The starting design is an antibody Fv that sits against a largely helical patch of small ribosomal subunit protein bS20, making most of its contacts through CDR-H2 and CDR-H3. Nothing here is measured: all structures and binding effects are computational predictions.

Target sequence: MPSEKSERSSKRKQIRNRSIRSTTRTFIAKARSTIESGDQELASNTVKQAIKSLDKAAKRGVIHSNNAARRKSRLVKKLNSIPQ

Starting design: VH: QVQLVQSGAEVKKPGASVKVSCKASGYSILDHTLNWMRQAPGQGLEWMGWISAKYDMTTYADKFQGRVTFTLDTSISTAYMELSRLRSDDTAVYYCARKNKESRSFDYWGQGTLVTVSS VL: DVVMTQSPLSLPVTLGQPASISCRSSQSLLSSNGKNYLHWYLQKPGQSPQLLIYLASNRASGVPDRFSGSGSGTDFTLKISRVEAEDVGVYYCMQGLESPKTFGQGTKLEIK

Here is the predicted structure of the unmutated complex.
């Protein structure tokens, strides 16, 4: 059985990771929505925010670095598909 | 027609806050970002940041980060700029302007709001 | 930040004569989409700025054809073919390519 100290540490990590995951999900959703709007300048800003959040999540070990890289690449590709 | 109407002039003491309003008519505030600029007496224009109503997003120029807040009340098509911890060098005319999505120019401007900060 | 530099800063002109204002940027304003995100504004005495030229060379609605813009990349010019009294004010160039949006110092046009 994990110690009481070990359980408290594990619970704090779960709360932190859930917050980071939720924030990242929000930024990705905004990036996708703004890309669909066709406002390239706004979409570029939200994609930058999503990329920063993905990098933070990978740095903190919340997602694997390969997962972060794949999601960033998909967002950039979608951003570049906006007609100009 | 597109119109941006700002609140009236304000006189404040150092350390206070000011909240300037910008009411939009003639277009949907959801369709364009609204940008804020200021112009100190006898000086040029300085961009402060923008807000998107539709995406509930703000971007602030680094100089104002931590002192400025942009908010919206979409029910009355009104944007607000609040600047805190005022100093004498915050004395300026403050403008709201609409960004054109295609050109990124500021195609319509409010009339300006003079904020004077003095002891 | 992209630095915008205007010249001259003071421009006295005779009514009916041409005028020219230069604007240079520290970075290219030409986007991969072929557009130059450079805009010109006129601030008449006591008024807010108004859009004059967008995307380097396009006149805004209601702007007389004596106003023209040209240039690409880092060097841009605003020309007035024949200056009229109503053209008095301060002219600003602005880059709209990236944040922070930045303006030139302004060129004050006055009638001699």
């Amino acid at each position: 059985m994990p110690s009481e100290k070990s359980e408290r540490s594990s619970k704090r990590k779960q709360i932190r990771n859930r917050s980071i995951r939720s924030t990242t999900r929000t930024f990705i959703a905004k990036a996708r929505s703004t890309i669909e709007s066709g406002d390239q300048e706004l979409a570029s800003n939200t994609v930058k925010q999503a990329i920063k959040s993905l990098d933070k999540a990978a740095k903190r070990g919340v997602i694997h670095s390969n997962n972060a890289a794949r999601r960033k690449s998909r967002l950039v590709k979608k951003l570049n598909s906006i007609p100009q | 027609q597109v119109q941006l109407v700002q609140s009236g002039a304000e006189v404040k003491k150092p350390g206070a806050s000011v909240k300037v309003s910008c009411k939009a008519s003639g277009y949907s505030i959801l369709d364009h970002t609204l940008n804020w600029m200021r112009q100190a007496p006898g000086q040029g224009l300085e961009w402060m940041g923008w807000i998107s109503a539709k995406y509930d997003m703000t971007t602030y120029a680094d100089k104002f980060q931590g002192r400025v807040t942009f908010t919206l009340d979409t029910s009355i098509s009104t944007a607000y700029m609040e600047l805190s911890r005022l100093r004498s060098d915050d004395t300026a005319v403050y403008y709201c302007a609409r960004k054109n999505k295609e050109s990124r120019s500021f195609d319509y401007w409010g009339q300006g709001t003079l904020v004077t900060v003095s002891s | 930040d992209v630095v915008m530099t205007q010249s001259p800063l003071s421009l006295p002109v005779t009514l009916g004569q041409p005028a020219s204002i230069s604007c240079r940027s520290s970075q290219s304003l030409l986007s991969s989409n072929g557009k130059n995100y450079l805009h010109w504004y006129l601030q008449k005495p006591g008024q807010s700025p108004q859009l004059l030229i967008y995307l380097a060379s396009n006149r805004a609605s209601g702007v007389p054809d004596r106003f023209s813009g040209s240039g690409s990349g880092t060097d841009f010019t605003l020309k007035i073919s024949r200056v009229e009294a109503e053209d008095v004010g301060v002219y600003y160039c602005m880059q709209g390519l990236e944040s922070p949006k930045t303006f030139g110092q302004g060129t004050k046009l006055e009638i001699k």

Residues are numbered sequentially along each chain. Those of the binder carry the label VH or VL, and unlabelled ones belong to the target. In CDR-H2, VH Trp50, VH Ser52, VH Tyr55 and VH Met57 gather around the target's Leu42. Beside this nonpolar spot lies an acidic one, where VH Lys99 forms salt bridges with Asp39 and Glu41, VL Lys101 also pairs with Glu41, and VH Arg104 hydrogen-bonds to Gln40. Each candidate is made from the best design so far and compared with it.

The first candidate, VH T59R, ranks lower than the start. The CDR-H2 threonine only grazes Asn45, and with arginine the complex has no reliable predicted arrangement. A long, charged side chain may be hard to accommodate against this helix.

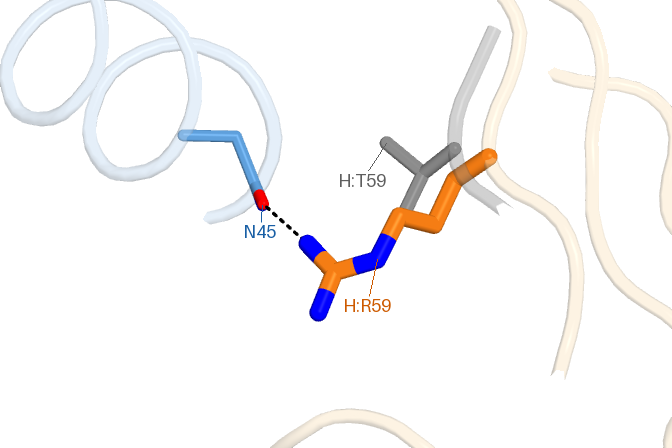
VH T59R is shown near Asn45, with the old side chain in gray, the new one in orange and the target in blue. The close-ups each come from a single predicted structure, whose polar contacts are dashed; the discussion ignores those that don't recur across predictions.

Combining VH R104D with VL G96Y leaves the ranking about the same. The aspartate in CDR-H3 gives up the hydrogen bond to Gln40 and brings negative charge close to Asp39 and Glu41. In CDR-L3, the tyrosine lies against Glu41 and hydrogen-bonds to it, where glycine hardly reached. VH Trp50 and VH Lys99 also gain contact with Glu41, so the gains may offset the repulsion. Neither replacement is kept.

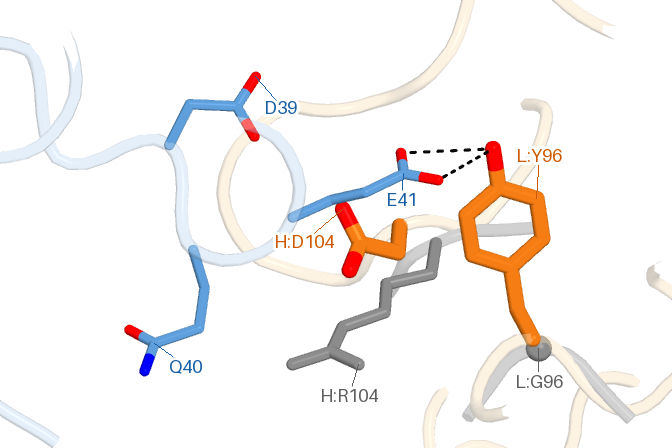
VH R104D and VL G96Y are shown with the target's Asp39, Gln40 and Glu41.

VH M57H with VH R104H comes out behind in the prediction. The methionine lies across Lys30, Leu42 and Thr46, while the arginine meets Gln40 and Glu41. With histidine at both sites, the binder cannot be placed with confidence. A polar, mostly uncharged ring could be a poor substitute at either one.

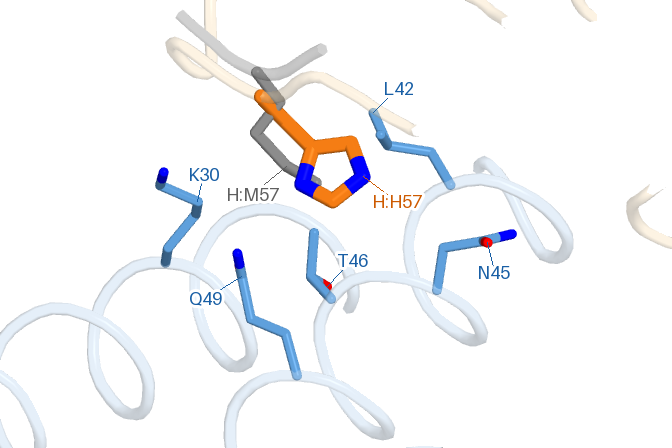
VH M57H is shown among the target's Lys30, Leu42, Asn45, Thr46 and Gln49.

The candidate carrying VH M57N and VL K101Q also ranks lower. It puts a polar amide where methionine made nonpolar contact and removes the CDR-L3 charge that paired with Glu41. No dependable pose emerges, and either loss could be responsible.

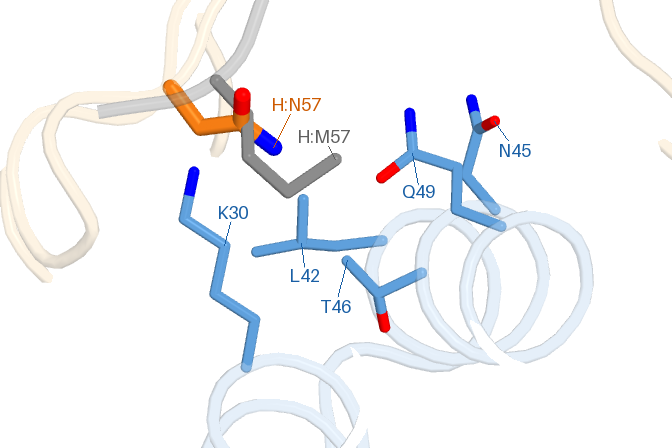
VH M57N appears with nearby target residues, including Lys30, Leu42 and Thr46.

With VH M57L and VH R104Y, the prediction is roughly level. Leucine keeps contact with Lys30 and Thr46 but not Leu42, and the tyrosine merely brushes Gly38 and Asp39 in place of the arginine's contacts. VH Thr59 gains a hydrogen bond to Asn45, while VH Lys101 loses touch with Asp39. The changes appear to balance, and the starting design stays.

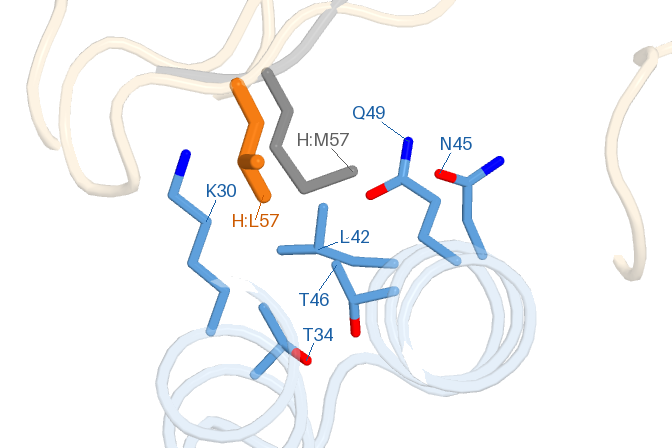
VH M57L is drawn with target residues including Lys30, Thr34, Leu42 and Thr46.

On its own, VH Y55L ranks lower. This CDR-H2 tyrosine spreads over Ser33, Thr34 and Leu42 and makes a backbone hydrogen bond with Lys30. The leucine variant has no trustworthy placement, which suggests that a branched aliphatic group cannot stand in for the broad, flat ring.

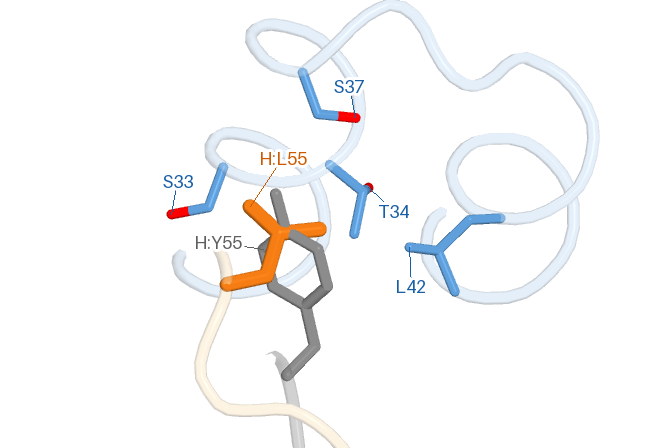
VH Y55L is shown beside the target's Ser33, Thr34, Ser37 and Leu42.

VH R104K comes out behind as well. Lysine keeps the positive charge, yet the pose becomes uncertain. Arginine's flat guanidinium group may be better shaped to donate a hydrogen bond to Gln40 while the side chain rests on Glu41.

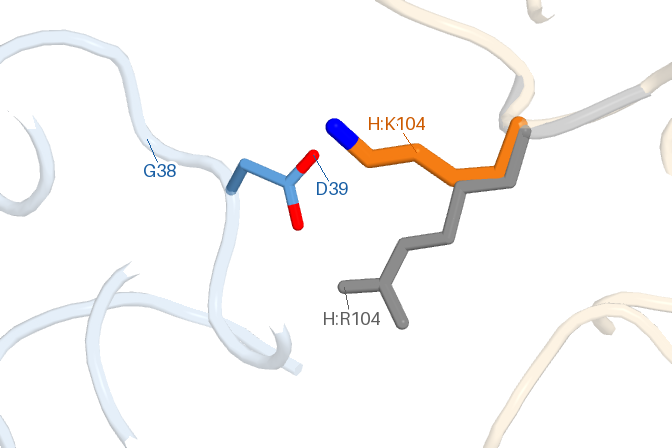
VH R104K is shown near the target's Gly38 and Asp39, with the old binder laid onto the new pose.

VH M57V ranks higher and becomes the best design so far. Valine retains the contacts with Lys30 and Thr46 while giving up Leu42. Around it, VH Asp56 gains a salt bridge to Lys30 and VH Thr59 a hydrogen bond to Asn45. A compact, beta-branched side chain plausibly lets CDR-H2 settle so that its polar neighbours reach their partners.

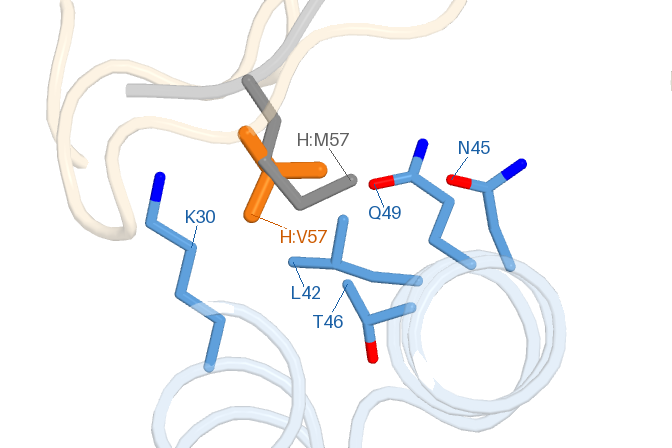
VH M57V is shown among the target's Lys30, Leu42, Asn45, Thr46 and Gln49.

Adding VH T58Y makes no clear difference to the ranking. Threonine and tyrosine both hydrogen-bond to Gln49 through the backbone, an interaction that needs no particular side chain. VH Lys99 gains some contact with Glu41, but the candidate is set aside.

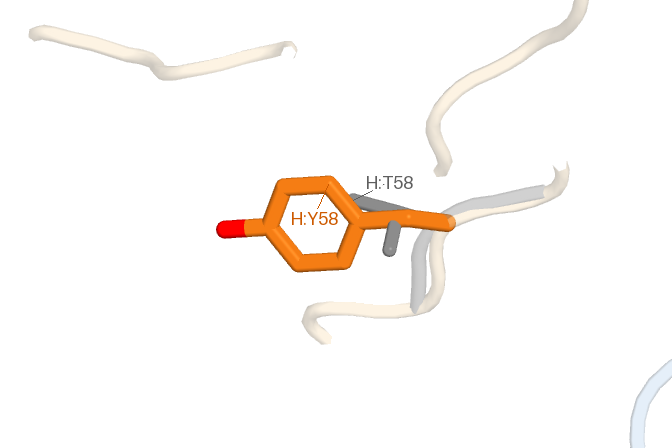
VH T58Y is shown with no target residue close enough to be drawn.

VH T33L likewise comes out about even and is not adopted. The CDR-H1 threonine has no steady contact with the target, whereas leucine reaches Leu42. The pairing is chemically suitable, but here it brings no evident advantage.

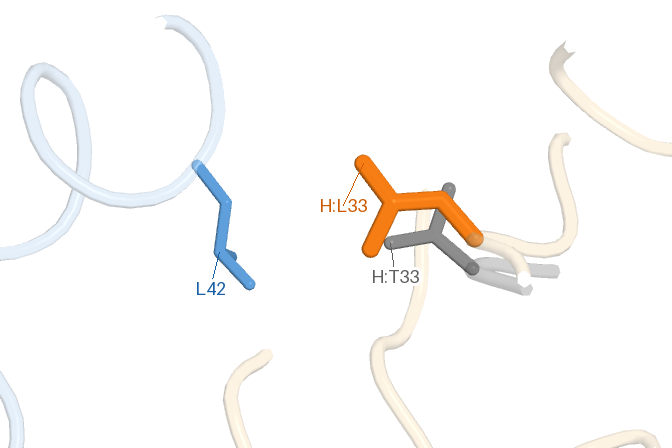
VH T33L is shown beside the target's Leu42.

Together, VH V57A and VH R104S rank far lower. Alanine lacks the methyl branches that valine offers to Lys30 and Thr46. Serine has neither the reach nor the charge of the arginine, which in this design bonds to Gln40 and forms a salt bridge with Glu41. No convincing complex is predicted, and the loss cannot be divided between the two truncations.

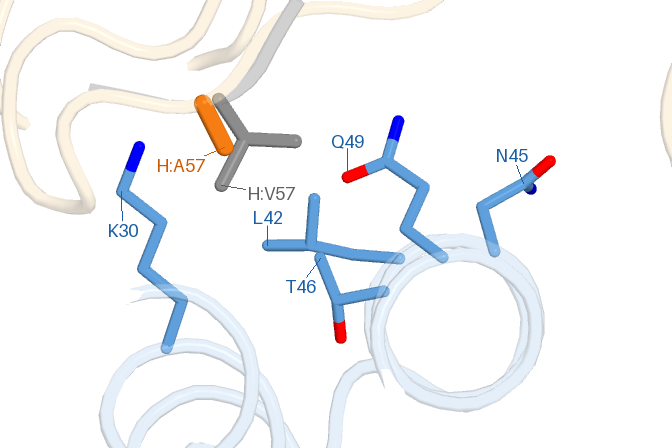
VH V57A appears with target residues including Lys30, Leu42 and Thr46.

VH K99R comes out ahead in the prediction and is carried forward alongside VH M57V. In the preceding best design, this CDR-H3 lysine pairs only with Glu41, but arginine bridges both Asp39 and Glu41. Its wider charged group seems well suited to spanning neighbouring carboxylates. VH Thr33 also comes into contact with Leu42.

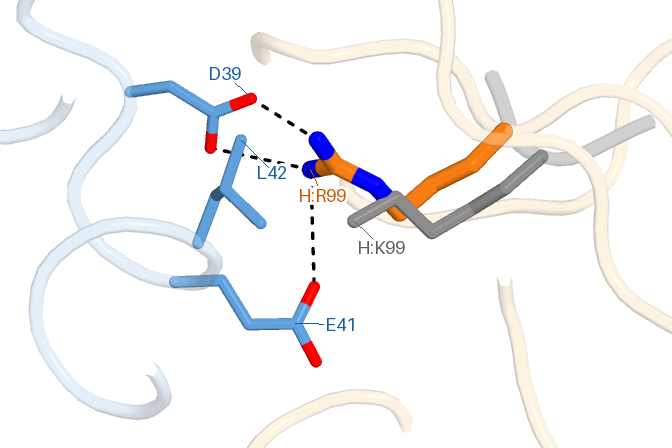
VH K99R is shown with the target's Asp39, Glu41 and Leu42.

The pair VH W50I and VH Y55F ranks about level and is not retained. Phenylalanine covers Ser33, Thr34, Ser37 and Leu42 just as tyrosine does, suggesting that the ring matters more than the hydroxyl. Isoleucine only skims Asn45, where tryptophan met Glu41, Leu42 and Asn45. VH Thr33 also loses Leu42, and VH Thr59 its hydrogen bond to Asn45. New hydrogen bonds, from VH Lys101 to the Ser37 backbone and from VL Ser99 to Asn45, may compensate.

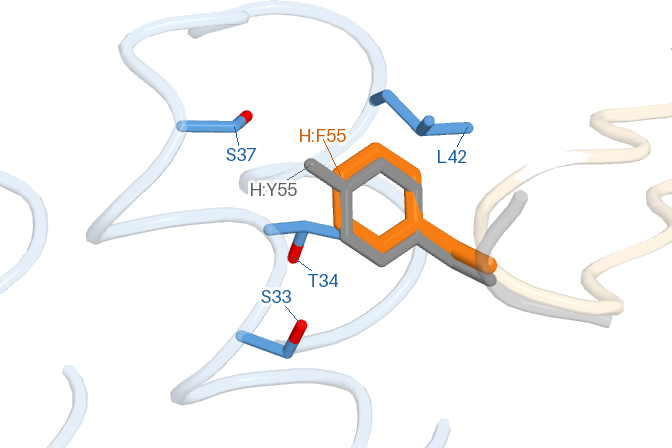
VH Y55F is shown beside the target's Ser33, Thr34, Ser37 and Leu42.

When VH T33L and VH T58Y are made together, the candidate ranks higher, and both are kept. Leucine takes over the threonine's contact with Leu42, while the tyrosine loses the backbone hydrogen bond to Gln49 and only grazes it. Elsewhere, VH Val57 now reaches Leu42 and VH Lys101 hydrogen-bonds to the Ser37 backbone. Each replacement was neutral alone, before VH K99R was present, so the gain may depend on their combination or on that arginine. The contacts do not settle which.

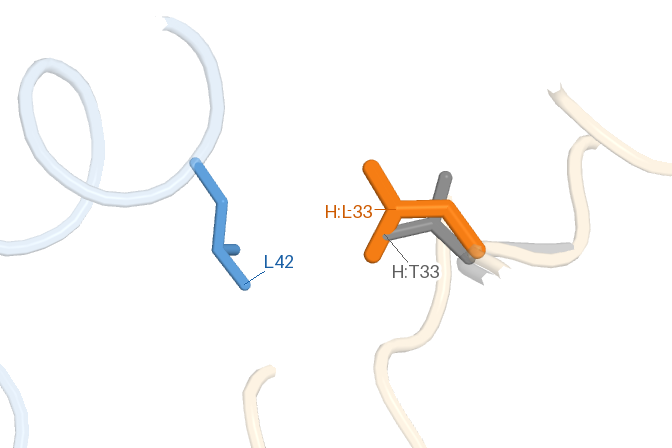
VH T33L is drawn next to the target's Leu42.

VH Y55R with VH T59V falls far behind in the prediction. Arginine hydrogen-bonds to Ser33 and touches Thr34, but lacks the ring's contacts with Ser37 and Leu42. Valine still rests on Asn45, yet has no hydroxyl to make the threonine's hydrogen bonds to Asn45 and Gln49. VH Leu33 also parts from Leu42, and VH Trp50 from Glu41. Both replacements may contribute, and neither is kept.

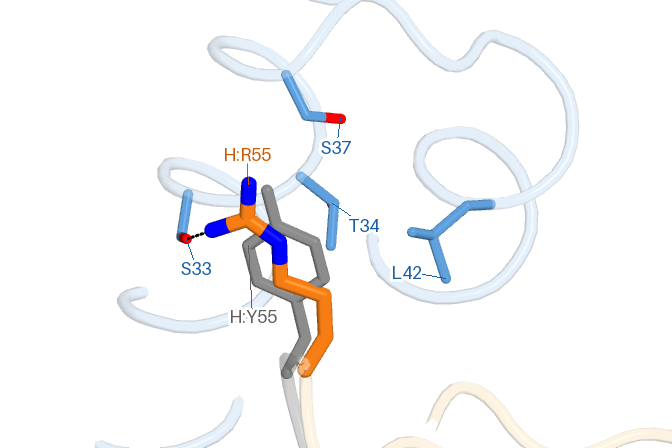
VH Y55R is shown with the target's Ser33, Thr34, Ser37 and Leu42.

The best design overall carries VH T33L, VH M57V, VH T58Y and VH K99R, with VL unchanged. It ranks far higher than the start, and its interface is predicted with confidence.

Final design: VH: QVQLVQSGAEVKKPGASVKVSCKASGYSILDHLLNWMRQAPGQGLEWMGWISAKYDVYTYADKFQGRVTFTLDTSISTAYMELSRLRSDDTAVYYCARRNKESRSFDYWGQGTLVTVSS VL: DVVMTQSPLSLPVTLGQPASISCRSSQSLLSSNGKNYLHWYLQKPGQSPQLLIYLASNRASGVPDRFSGSGSGTDFTLKISRVEAEDVGVYYCMQGLESPKTFGQGTKLEIK

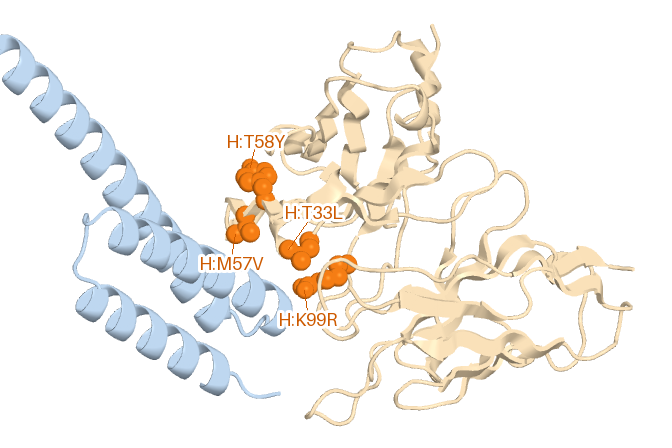
The whole final complex is shown with the target in pale blue, the binder in pale orange and the side chains that differ from the start as orange spheres.

Against this target, the predictions favor a nonpolar enclosure for Leu42 with positive charge beside it. The enclosure is best served by an aromatic ring at VH 55 and a compact, branched valine at VH 57, with leucine at VH 33 favored in company with tyrosine at VH 58. VH 50 appears more tolerant, at least when other contacts adjust. Along the neighbouring helices, the favored design offers VH Asp56 to Lys30 and the hydroxyl of VH Thr59 to Asn45 and Gln49.

For the stretch from Asp39 to Glu41, the predictions favor arginine at VH 99, supported by VH Arg104 and VL Lys101. Lysine is a poorer choice at VH 104, and aspartate or tyrosine there merely breaks even alongside another replacement. The predictions also argue against leucine at VH 55 and arginine at VH 59. With less certainty, because the changes come in pairs, they discourage polar or very small residues at VH 57, arginine at VH 55, and removal of the VH 59 hydroxyl or the VL 101 charge.